User: The target is the GST N-terminal domain of FtsZ-localized protein A from Caulobacter vibrioides.

Target sequence: VERTLHHFPLDPASRQVRLALGEKRLPFVEMQVRYWEMPPEFTSLNPSGMPPVLVETKHQRNLVICETRAILEHIEETETEPP

Starting antibody Fv, numbered sequentially along each chain: VH: EVQLVESGGGLVQPGGSLRLSCAASGFDFFNYRMNWVRQAPGKGLEWVGEINAKLVGYTTHYAESVKGRFTISRDDSKNSLYLQMNSLKTEDTAVYYCARQNNLIIPGGDNPDYDGPWGQGTTVTVSS VL: DIVMTQTPLSLSVTPGQPASISCKSSQSLQSDDGTNYLNWVLQKPGQSPQRLIYEASNRDSGVPDRFSGSGSGTDFTLKISRVEAEDVGVYYCMQDYSPLTFGQGTKLEIK

A model of the two together, with the target as the first chain:
């Protein structure tokens, strides 16, 4: 599974997801998003227009997970250790 | 309404170069993985390569037969896909198609059905 | 690379009769959720390829219900319950579990 995190470094929710991925030792590529510019490739995937957004690529499929709580729950379901 | 139109084919000598274009319309081109597929005269379909969407960093992958000679690129602002072909060989003679691949999964979406439109193709002939 | 093997490579059918095409992959095409990333593509004479079936068994919009796909893992089948003249062409299985690969094609002809 390849992971790409669309985030902004100073956004607290983005930091929370970065820390959760690091705690689970899950590698990921960071893509910084200037969400205030409302780039269409970001806003088309995420109705809120806000980071973070996690993209998981497996078997040529890009699963887009929006909303901080949904991302964190998904990470926990995918990798149970450590809690 | 979804359309893909290839162009740029022609006759070229072995060792030459050619650049193909694919113009996309009727969909949000920037969200899709795009592929080049070719068909030599009287032969089956052969995958050439792919380029991913921006959301995963525009990564590319190539068939071994073209690796190092062909380069795929895209310009999302122009809804265009490109295939740069260098060091062409007679076995590269084919009709070249562009094809979109919609592998985007958004939870809560319930319509993953995608037409997989292919272009009409552009012919490349590599001959002395 | 996932190798796709089709049989038969040529099929000659009387109109109204059924047809069946087999496709075997060198690796499983089944994802963790049970979805099989196998497609069937038809290229009619003089035309671009068009997808008929995706995810092994789902018909694309506008594809007649006489076409059906089945199978899982490494073994897949396309069936046409009643072949019609417009079904003539070359049928390819194609996997999109990894970078795309195609079977050799099966040419369908009318007797």
């Amino acid at each position: 599974v390849e992971r790409t995190l669309h985030h902004f470094p100073l956004d607290p929710a983005s930091r929370q997801v970065r820390l959760a991925l690091g705690e689970k030792r899950l590698p990921f590529v960071e893509m910084q998003v200037r969400y205030w510019e409302m780039p269409p490739e970001f806003t088309s995937l995420n109705p809120s227009g806000m980071p973070p957004v996690l993209v998981e690529t497996k078997h040529q499929r890009n699963l887009v997970i929006c909303e901080t709580r949904a991302i964190l729950e998904h990470i926990e379901e995918t990798e149970t250790e450590p809690p | 309404e979804v359309q893909l139109v290839e162009s740029g084919g022609g006759l070229v000598q072995p060792g030459g170069s050619l650049r193909l274009s694919c113009a996309a319309s009727g969909f949000d081109f920037f969200n899709y993985r795009m592929n080049w597929v070719r068909q030599a005269p009287g032969k089956g379909l052969e995958w050439v390569g792919e380029i991913n969407a921006k959301l995963v960093g525009y990564t590319t992958h190539y068939a071994e037969s073209v690796k190092g000679r062909f380069t795929i690129s895209r310009d999302d602002s122009k809804n265009s896909l490109y295939l740069q072909m260098n060091s062409l060989k007679t076995e590269d003679t084919a009709v070249y198609y562009c094809a979109r691949q919609n592998n985007l999964i958004i939870p809560g979406g319930d319509n993953p059905d995608y037409d997989g439109p292919w272009g009409q193709g552009t012919t490349v002939t590599v001959s002395s | 690379d996932i190798v796709m093997t089709q049989t038969p490579l040529s099929l000659s059918v009387t109109p109204g009769q059924p047809a069946s095409i087999s496709c075997k992959s060198s690796q499983s095409l089944q994802s963790d959720d049970g979805t099989n990333y196998l497609n069937w593509v038809l290229q009619k004479p003089g035309q671009s390829p068009q997808r008929l079936i995706y995810e092994a068994s789902n018909r694309d919009s506008g594809v007649p219900d006489r076409f059906s796909g089945s199978g899982s893992g490494t073994d897949f089948t396309l069936k046409i319950s009643r072949v019609e003249a417009e079904d003539v062409g070359v049928y390819y299985c194609m996997q999109d579990y990894s970078p795309l690969t195609f079977g050799q094609g099966t040419k369908l002809e009318i007797k």

Advisor: All structures and effects on binding described here are computed predictions, not laboratory measurements.

User: What does heavy-chain I105Y do in the first trial?

Advisor: It scores level with the starting design, which remains the current lead. Tyrosine loses isoleucine's contact with target R61 but keeps the L63 contact and the backbone hydrogen bonds to N62 and V64. Such bonds need no particular side chain, which may explain the tolerance.

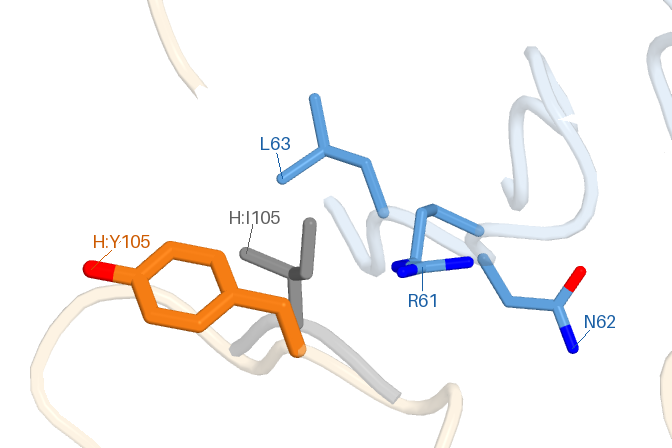
Heavy-chain I105Y near target R61, N62 and L63, with the old side chain gray, the new one orange and target residues blue. Here and below, any dashes link polar atoms that lie close in one sampled model; a bond that most other predictions lack is treated as absent in the text.

User: What about heavy-chain Y32F+I105E+I106L with light-chain Y97F?

Advisor: The modelled interface deteriorates. Heavy-chain L106 rests more fully against target L45 and V64, but heavy-chain E105 loses contact with target R61, and light-chain F97 cannot hydrogen-bond to target H59. Heavy-chain position 32 has no stable contact either way. No single mutation can be blamed.

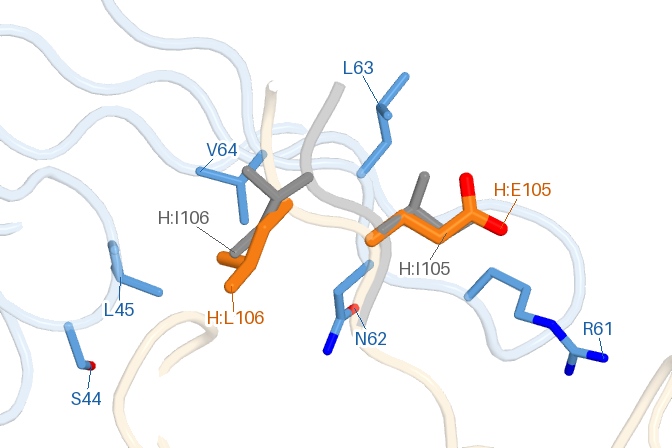
Heavy-chain I105E+I106L beside target S44, L45 and R61 through V64.

User: And light-chain Y97H?

Advisor: It scores below the current lead. Like tyrosine, histidine lies against target H59 and hydrogen-bonds to it, so the contacts do not explain the drop.

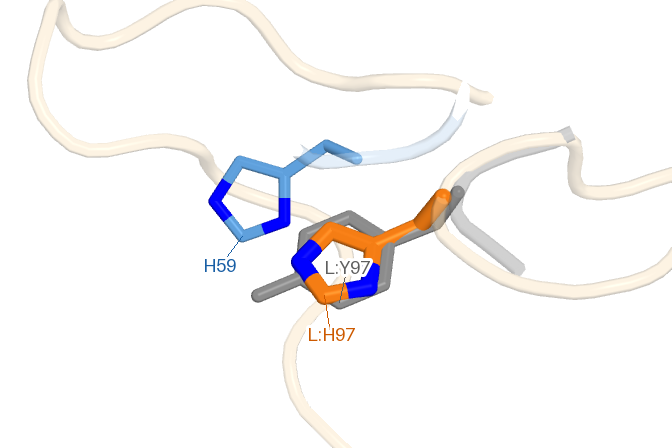
Light-chain Y97H next to target H59.

User: How does heavy-chain L55I fare?

Advisor: The modelled interface improves slightly, making this the current lead. The backbone hydrogen bond to target H6 and the L45 contact persist, while other packing shifts from target V55 and N62 to H6 and E41. Isoleucine branches closer to the backbone and may fit this patch a little better.

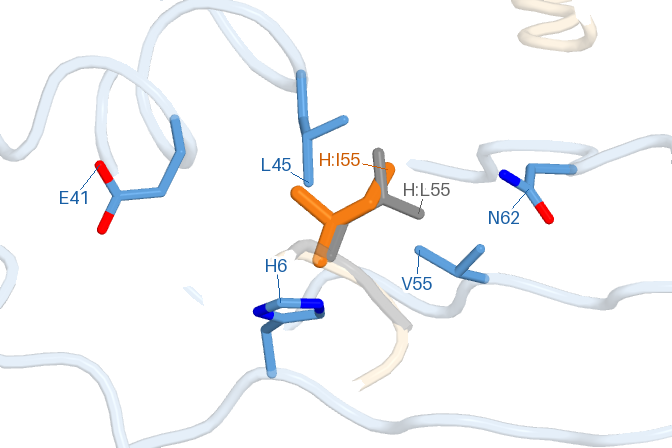
Heavy-chain L55I among target H6, E41, L45, V55 and N62.

User: What happens with light-chain Y37D?

Advisor: It is disfavored by the calculation. Aspartate forms a salt bridge with target R61, but the ring's packing against H59 and R61 disappears, and light-chain D96 loses its own bonds to that arginine. The new charge seems to displace an existing partner.

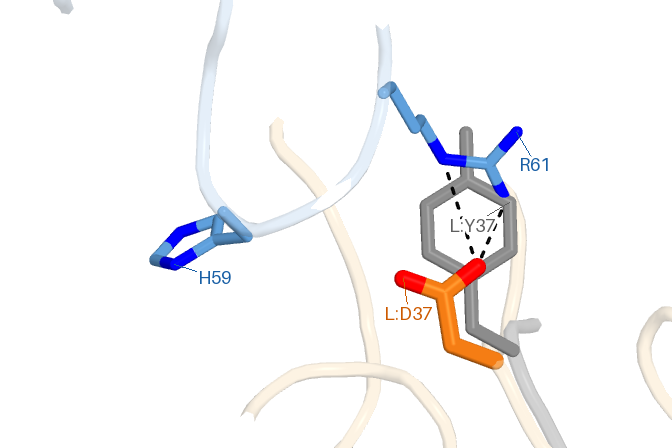
Light-chain Y37D with target H59 and R61.

User: What comes of heavy-chain F30Y+R33M+P112I with light-chain Y37Q?

Advisor: The combination scores above the current lead and replaces it. Heavy-chain Y30 reaches target S44 as well as P40 and E41. Heavy-chain M33 touches target Q60 without arginine's hydrogen bond, while heavy-chain E50 and N52 gain hydrogen bonds to target Q60 and N62, respectively. Light-chain Q37 stays against target R61 and bonds to the H59 backbone. Heavy-chain position 112 makes no lasting contact before or after. The rearranged polar network may help, but the trial isolates no cause.

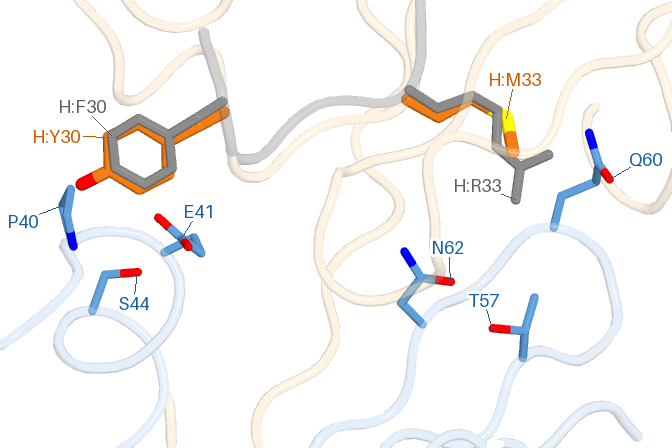
Heavy-chain F30Y+R33M near target P40, E41, S44, T57, Q60 and N62.

User: And light-chain D33Y?

Advisor: The modelled interface deteriorates. Tyrosine reaches target L63, where aspartate had no regular partner, but heavy-chain contacts with target Q60, E41 and V55 are lost. The added ring may shift the antibody at their expense.

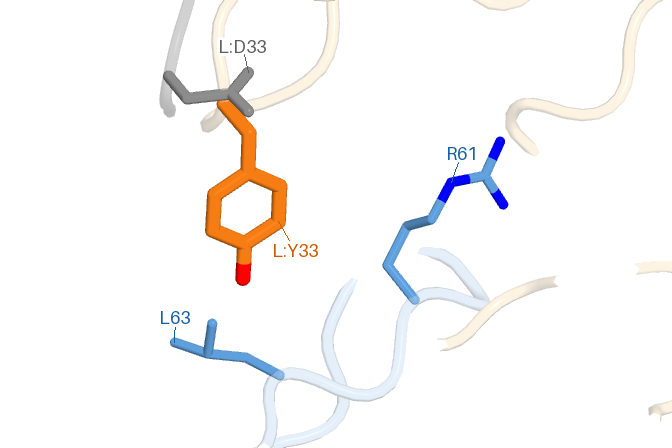
Light-chain D33Y beside target R61 and L63.

User: What does light-chain Y97F do alone?

Advisor: It scores far below the current lead. The ring still meets target H59, but removing the hydroxyl removes the hydrogen bond. Heavy-chain contacts also rearrange, with N52 losing its bond to target N62, so the cost may not be purely local.

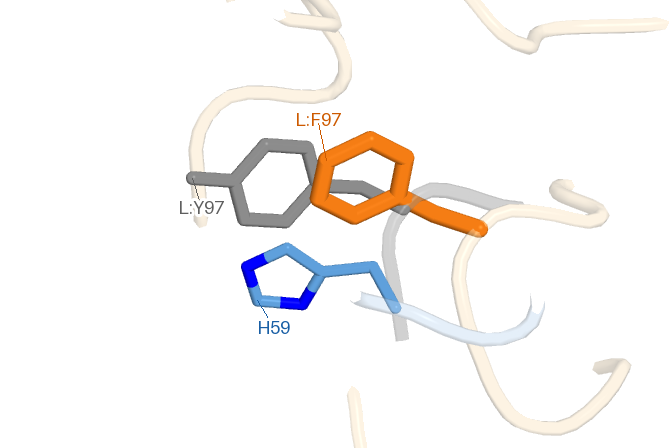
Light-chain Y97F against target H59.

User: How about heavy-chain M33R+G57L with light-chain T35D+Q37Y?

Advisor: The calculation has no clear preference, so the current lead stays. Heavy-chain R33 regains its hydrogen bond to target Q60, and heavy-chain L57 adds packing against target V29 and M31. Light-chain Y37 trades a backbone bond for packing at target H59, and light-chain D35 loses a faint contact with target R61. Heavy-chain E50 and N52 lose their hydrogen bonds, perhaps offsetting the gains.

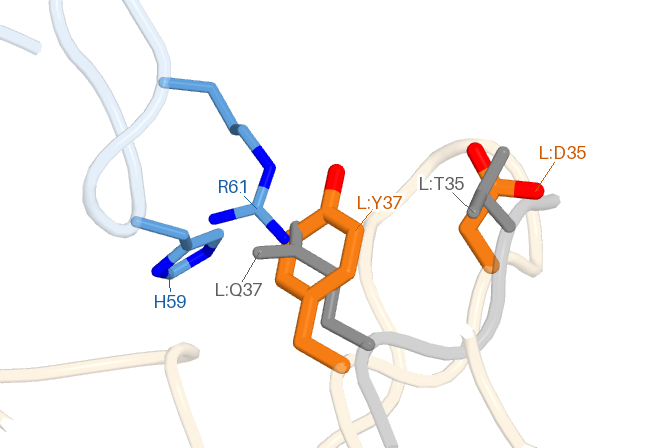
Light-chain T35D+Q37Y near target H59 and R61.

User: And heavy-chain N31L with light-chain T35N+Q37Y+Y97F?

Advisor: This scores about even and is not kept. Heavy-chain L31 touches target S44 instead of hydrogen-bonding to it. Light-chain Y37 and F97 likewise meet target H59 without hydrogen bonds, and light-chain N35 has no stable partner. Light-chain Y97F is costly alone, so its effect appears to depend on context, in a way the contacts leave unexplained.

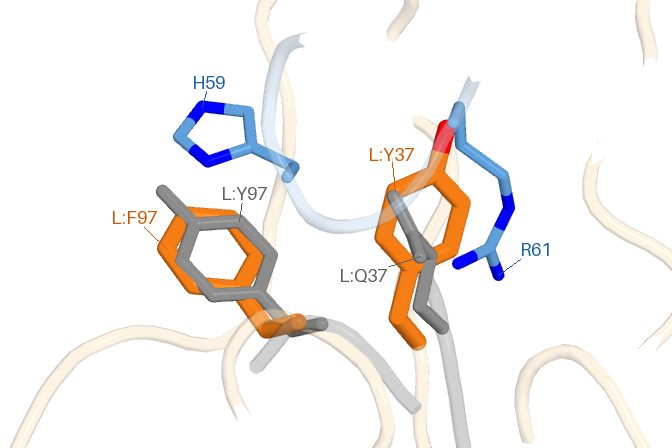
Light-chain Q37Y+Y97F with target H59 and R61.

User: What follows from heavy-chain I106V?

Advisor: The modelled interface holds steady, and the current lead stands. Valine sits against target V64, which isoleucine only grazed, while heavy-chain I55 loses contact with target E41. Either branched hydrophobic residue seems acceptable.

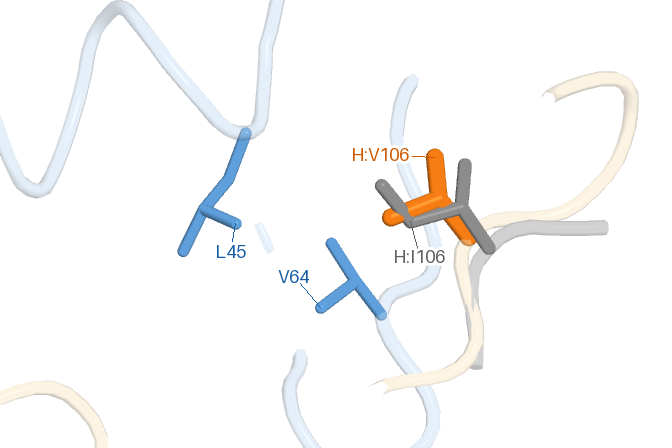
Heavy-chain I106V beside target L45 and V64.

User: What about light-chain S98Q?

Advisor: It is neither favored nor disfavored, and serine stays. Both side chains merely brush target Q60, suggesting a peripheral position.

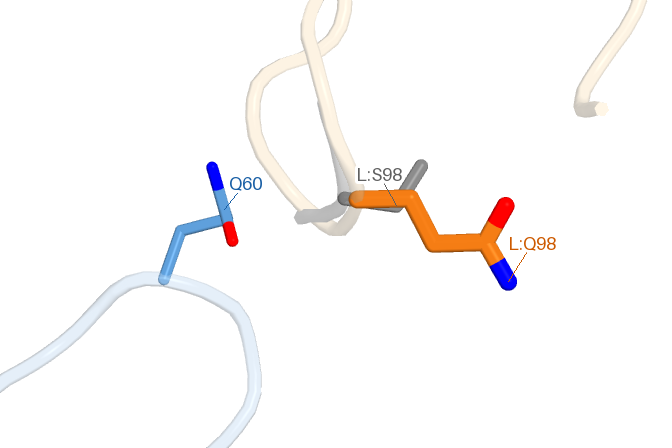
Light-chain S98Q near target Q60.

User: How does heavy-chain I55G turn out?

Advisor: It is strongly disfavored by the calculation. Isoleucine nestles against target H6, E41 and L45, whereas with glycine the antibody cannot be placed reliably. Lost hydrophobic bulk and a more flexible loop are plausible causes.

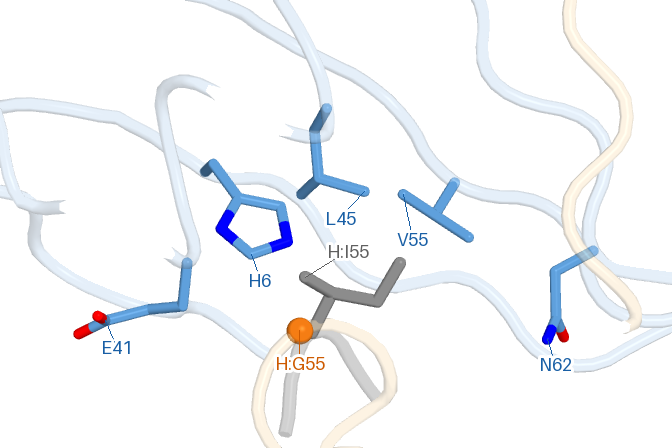
Heavy-chain I55G with target H6, E41, L45, V55 and N62.

User: And light-chain Y97S?

Advisor: It scores level with the current lead and is not adopted. Serine gives up tyrosine's hydrogen bond and only skims target H59 and Q60, while light-chain T35 gains a hydrogen bond to target R61, possibly compensating. Histidine kept the H59 bond yet scored lower, so that bond alone cannot explain this position.

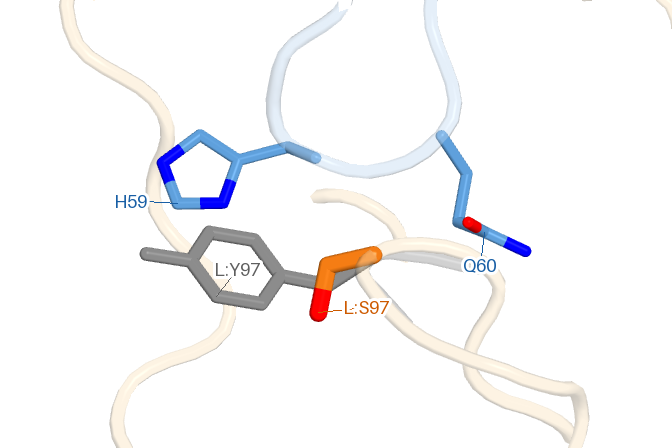
Light-chain Y97S beside target H59 and Q60.

User: What does light-chain Q37Y do by itself?

Advisor: The outcome is essentially unchanged, so glutamine remains. Tyrosine lies against target H59 and R61 without bonding to the H59 backbone, and light-chain D96 regains a backbone hydrogen bond with target R61. Light-chain Y37Q therefore seems unnecessary for the earlier combined gain.

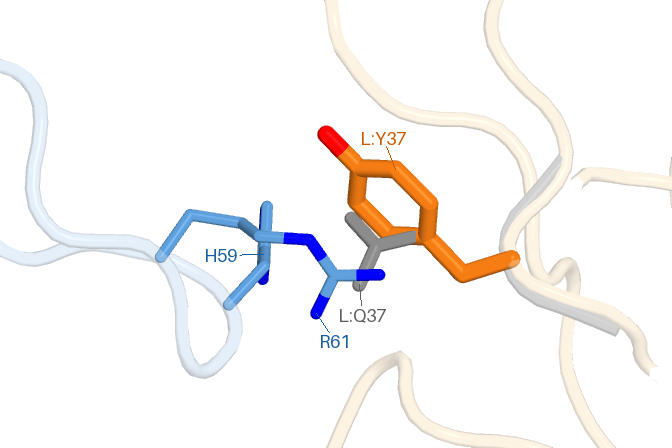
Light-chain Q37Y next to target H59 and R61.

User: What happens with heavy-chain A53L?

Advisor: The modelled interface improves, and this becomes the current lead. Alanine had no consistent contact, and leucine only grazes target N62. Elsewhere, heavy-chain N103 gains a hydrogen bond to target N62 and heavy-chain L104 meets target V64, though heavy-chain M33 leaves target Q60. The benefit may be indirect, through the positioning of neighboring loops.

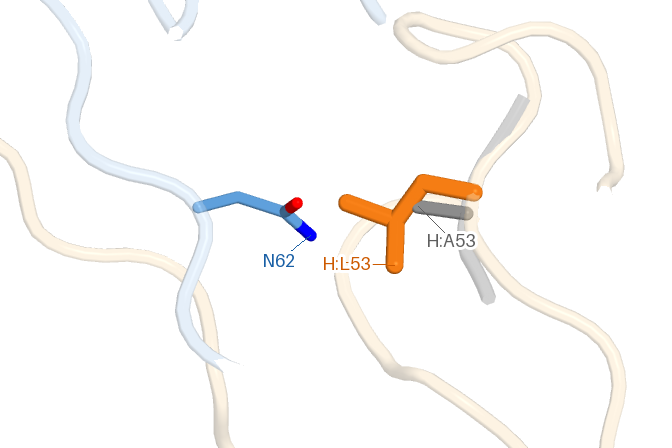
Heavy-chain A53L near target N62.

User: Which design is best overall?

Advisor: The one carrying heavy-chain F30Y+R33M+A53L+L55I+P112I and light-chain Y37Q. It scores far above the start, and its interface is predicted with confidence.

Final sequence: VH: EVQLVESGGGLVQPGGSLRLSCAASGFDFYNYMMNWVRQAPGKGLEWVGEINLKIVGYTTHYAESVKGRFTISRDDSKNSLYLQMNSLKTEDTAVYYCARQNNLIIPGGDNIDYDGPWGQGTTVTVSS VL: DIVMTQTPLSLSVTPGQPASISCKSSQSLQSDDGTNQLNWVLQKPGQSPQRLIYEASNRDSGVPDRFSGSGSGTDFTLKISRVEAEDVGVYYCMQDYSPLTFGQGTKLEIK

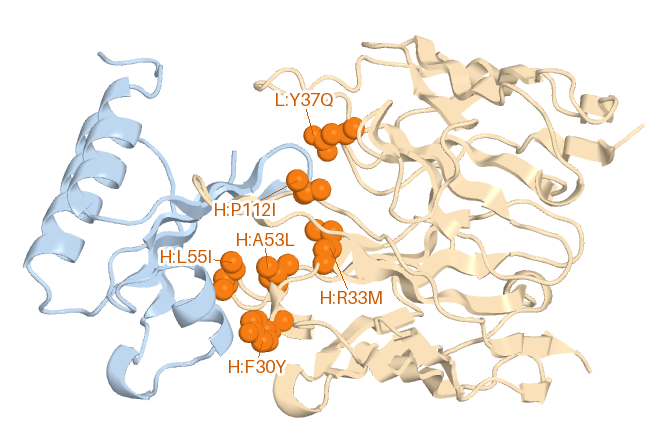
The whole final complex, with the target pale blue, the binder pale orange and side chains that differ from the start as orange spheres.

User: What does this target want from a binder?

Advisor: The predictions favor a heavy-chain loop, residues 103 to 107, that pairs its backbone with target N62 and V64 and lays hydrophobic side chains over target L45, L63 and V64. They also favor hydrophobic bulk at heavy-chain 55, with isoleucine slightly ahead of leucine, and leucine over alanine at heavy-chain 53.

Around this core, the favored design rests an aromatic ring at heavy-chain 30 on target P40 and E41. Heavy-chain N31, E50 and N52 hydrogen-bond to target S44, Q60 and N62, respectively. Charges pair heavy-chain K54 with target E41, and light-chain D32 and E55 with target K58 and R61. Near target H59, glutamine or tyrosine suits light-chain 37, and tyrosine or serine suits light-chain 97.

The predictions argue against glycine at heavy-chain 55, aspartate at light-chain 37, tyrosine at light-chain 33, and histidine or phenylalanine as lone mutations at light-chain 97. A new contact can displace existing ones, so judge each mutation across the whole modelled interface.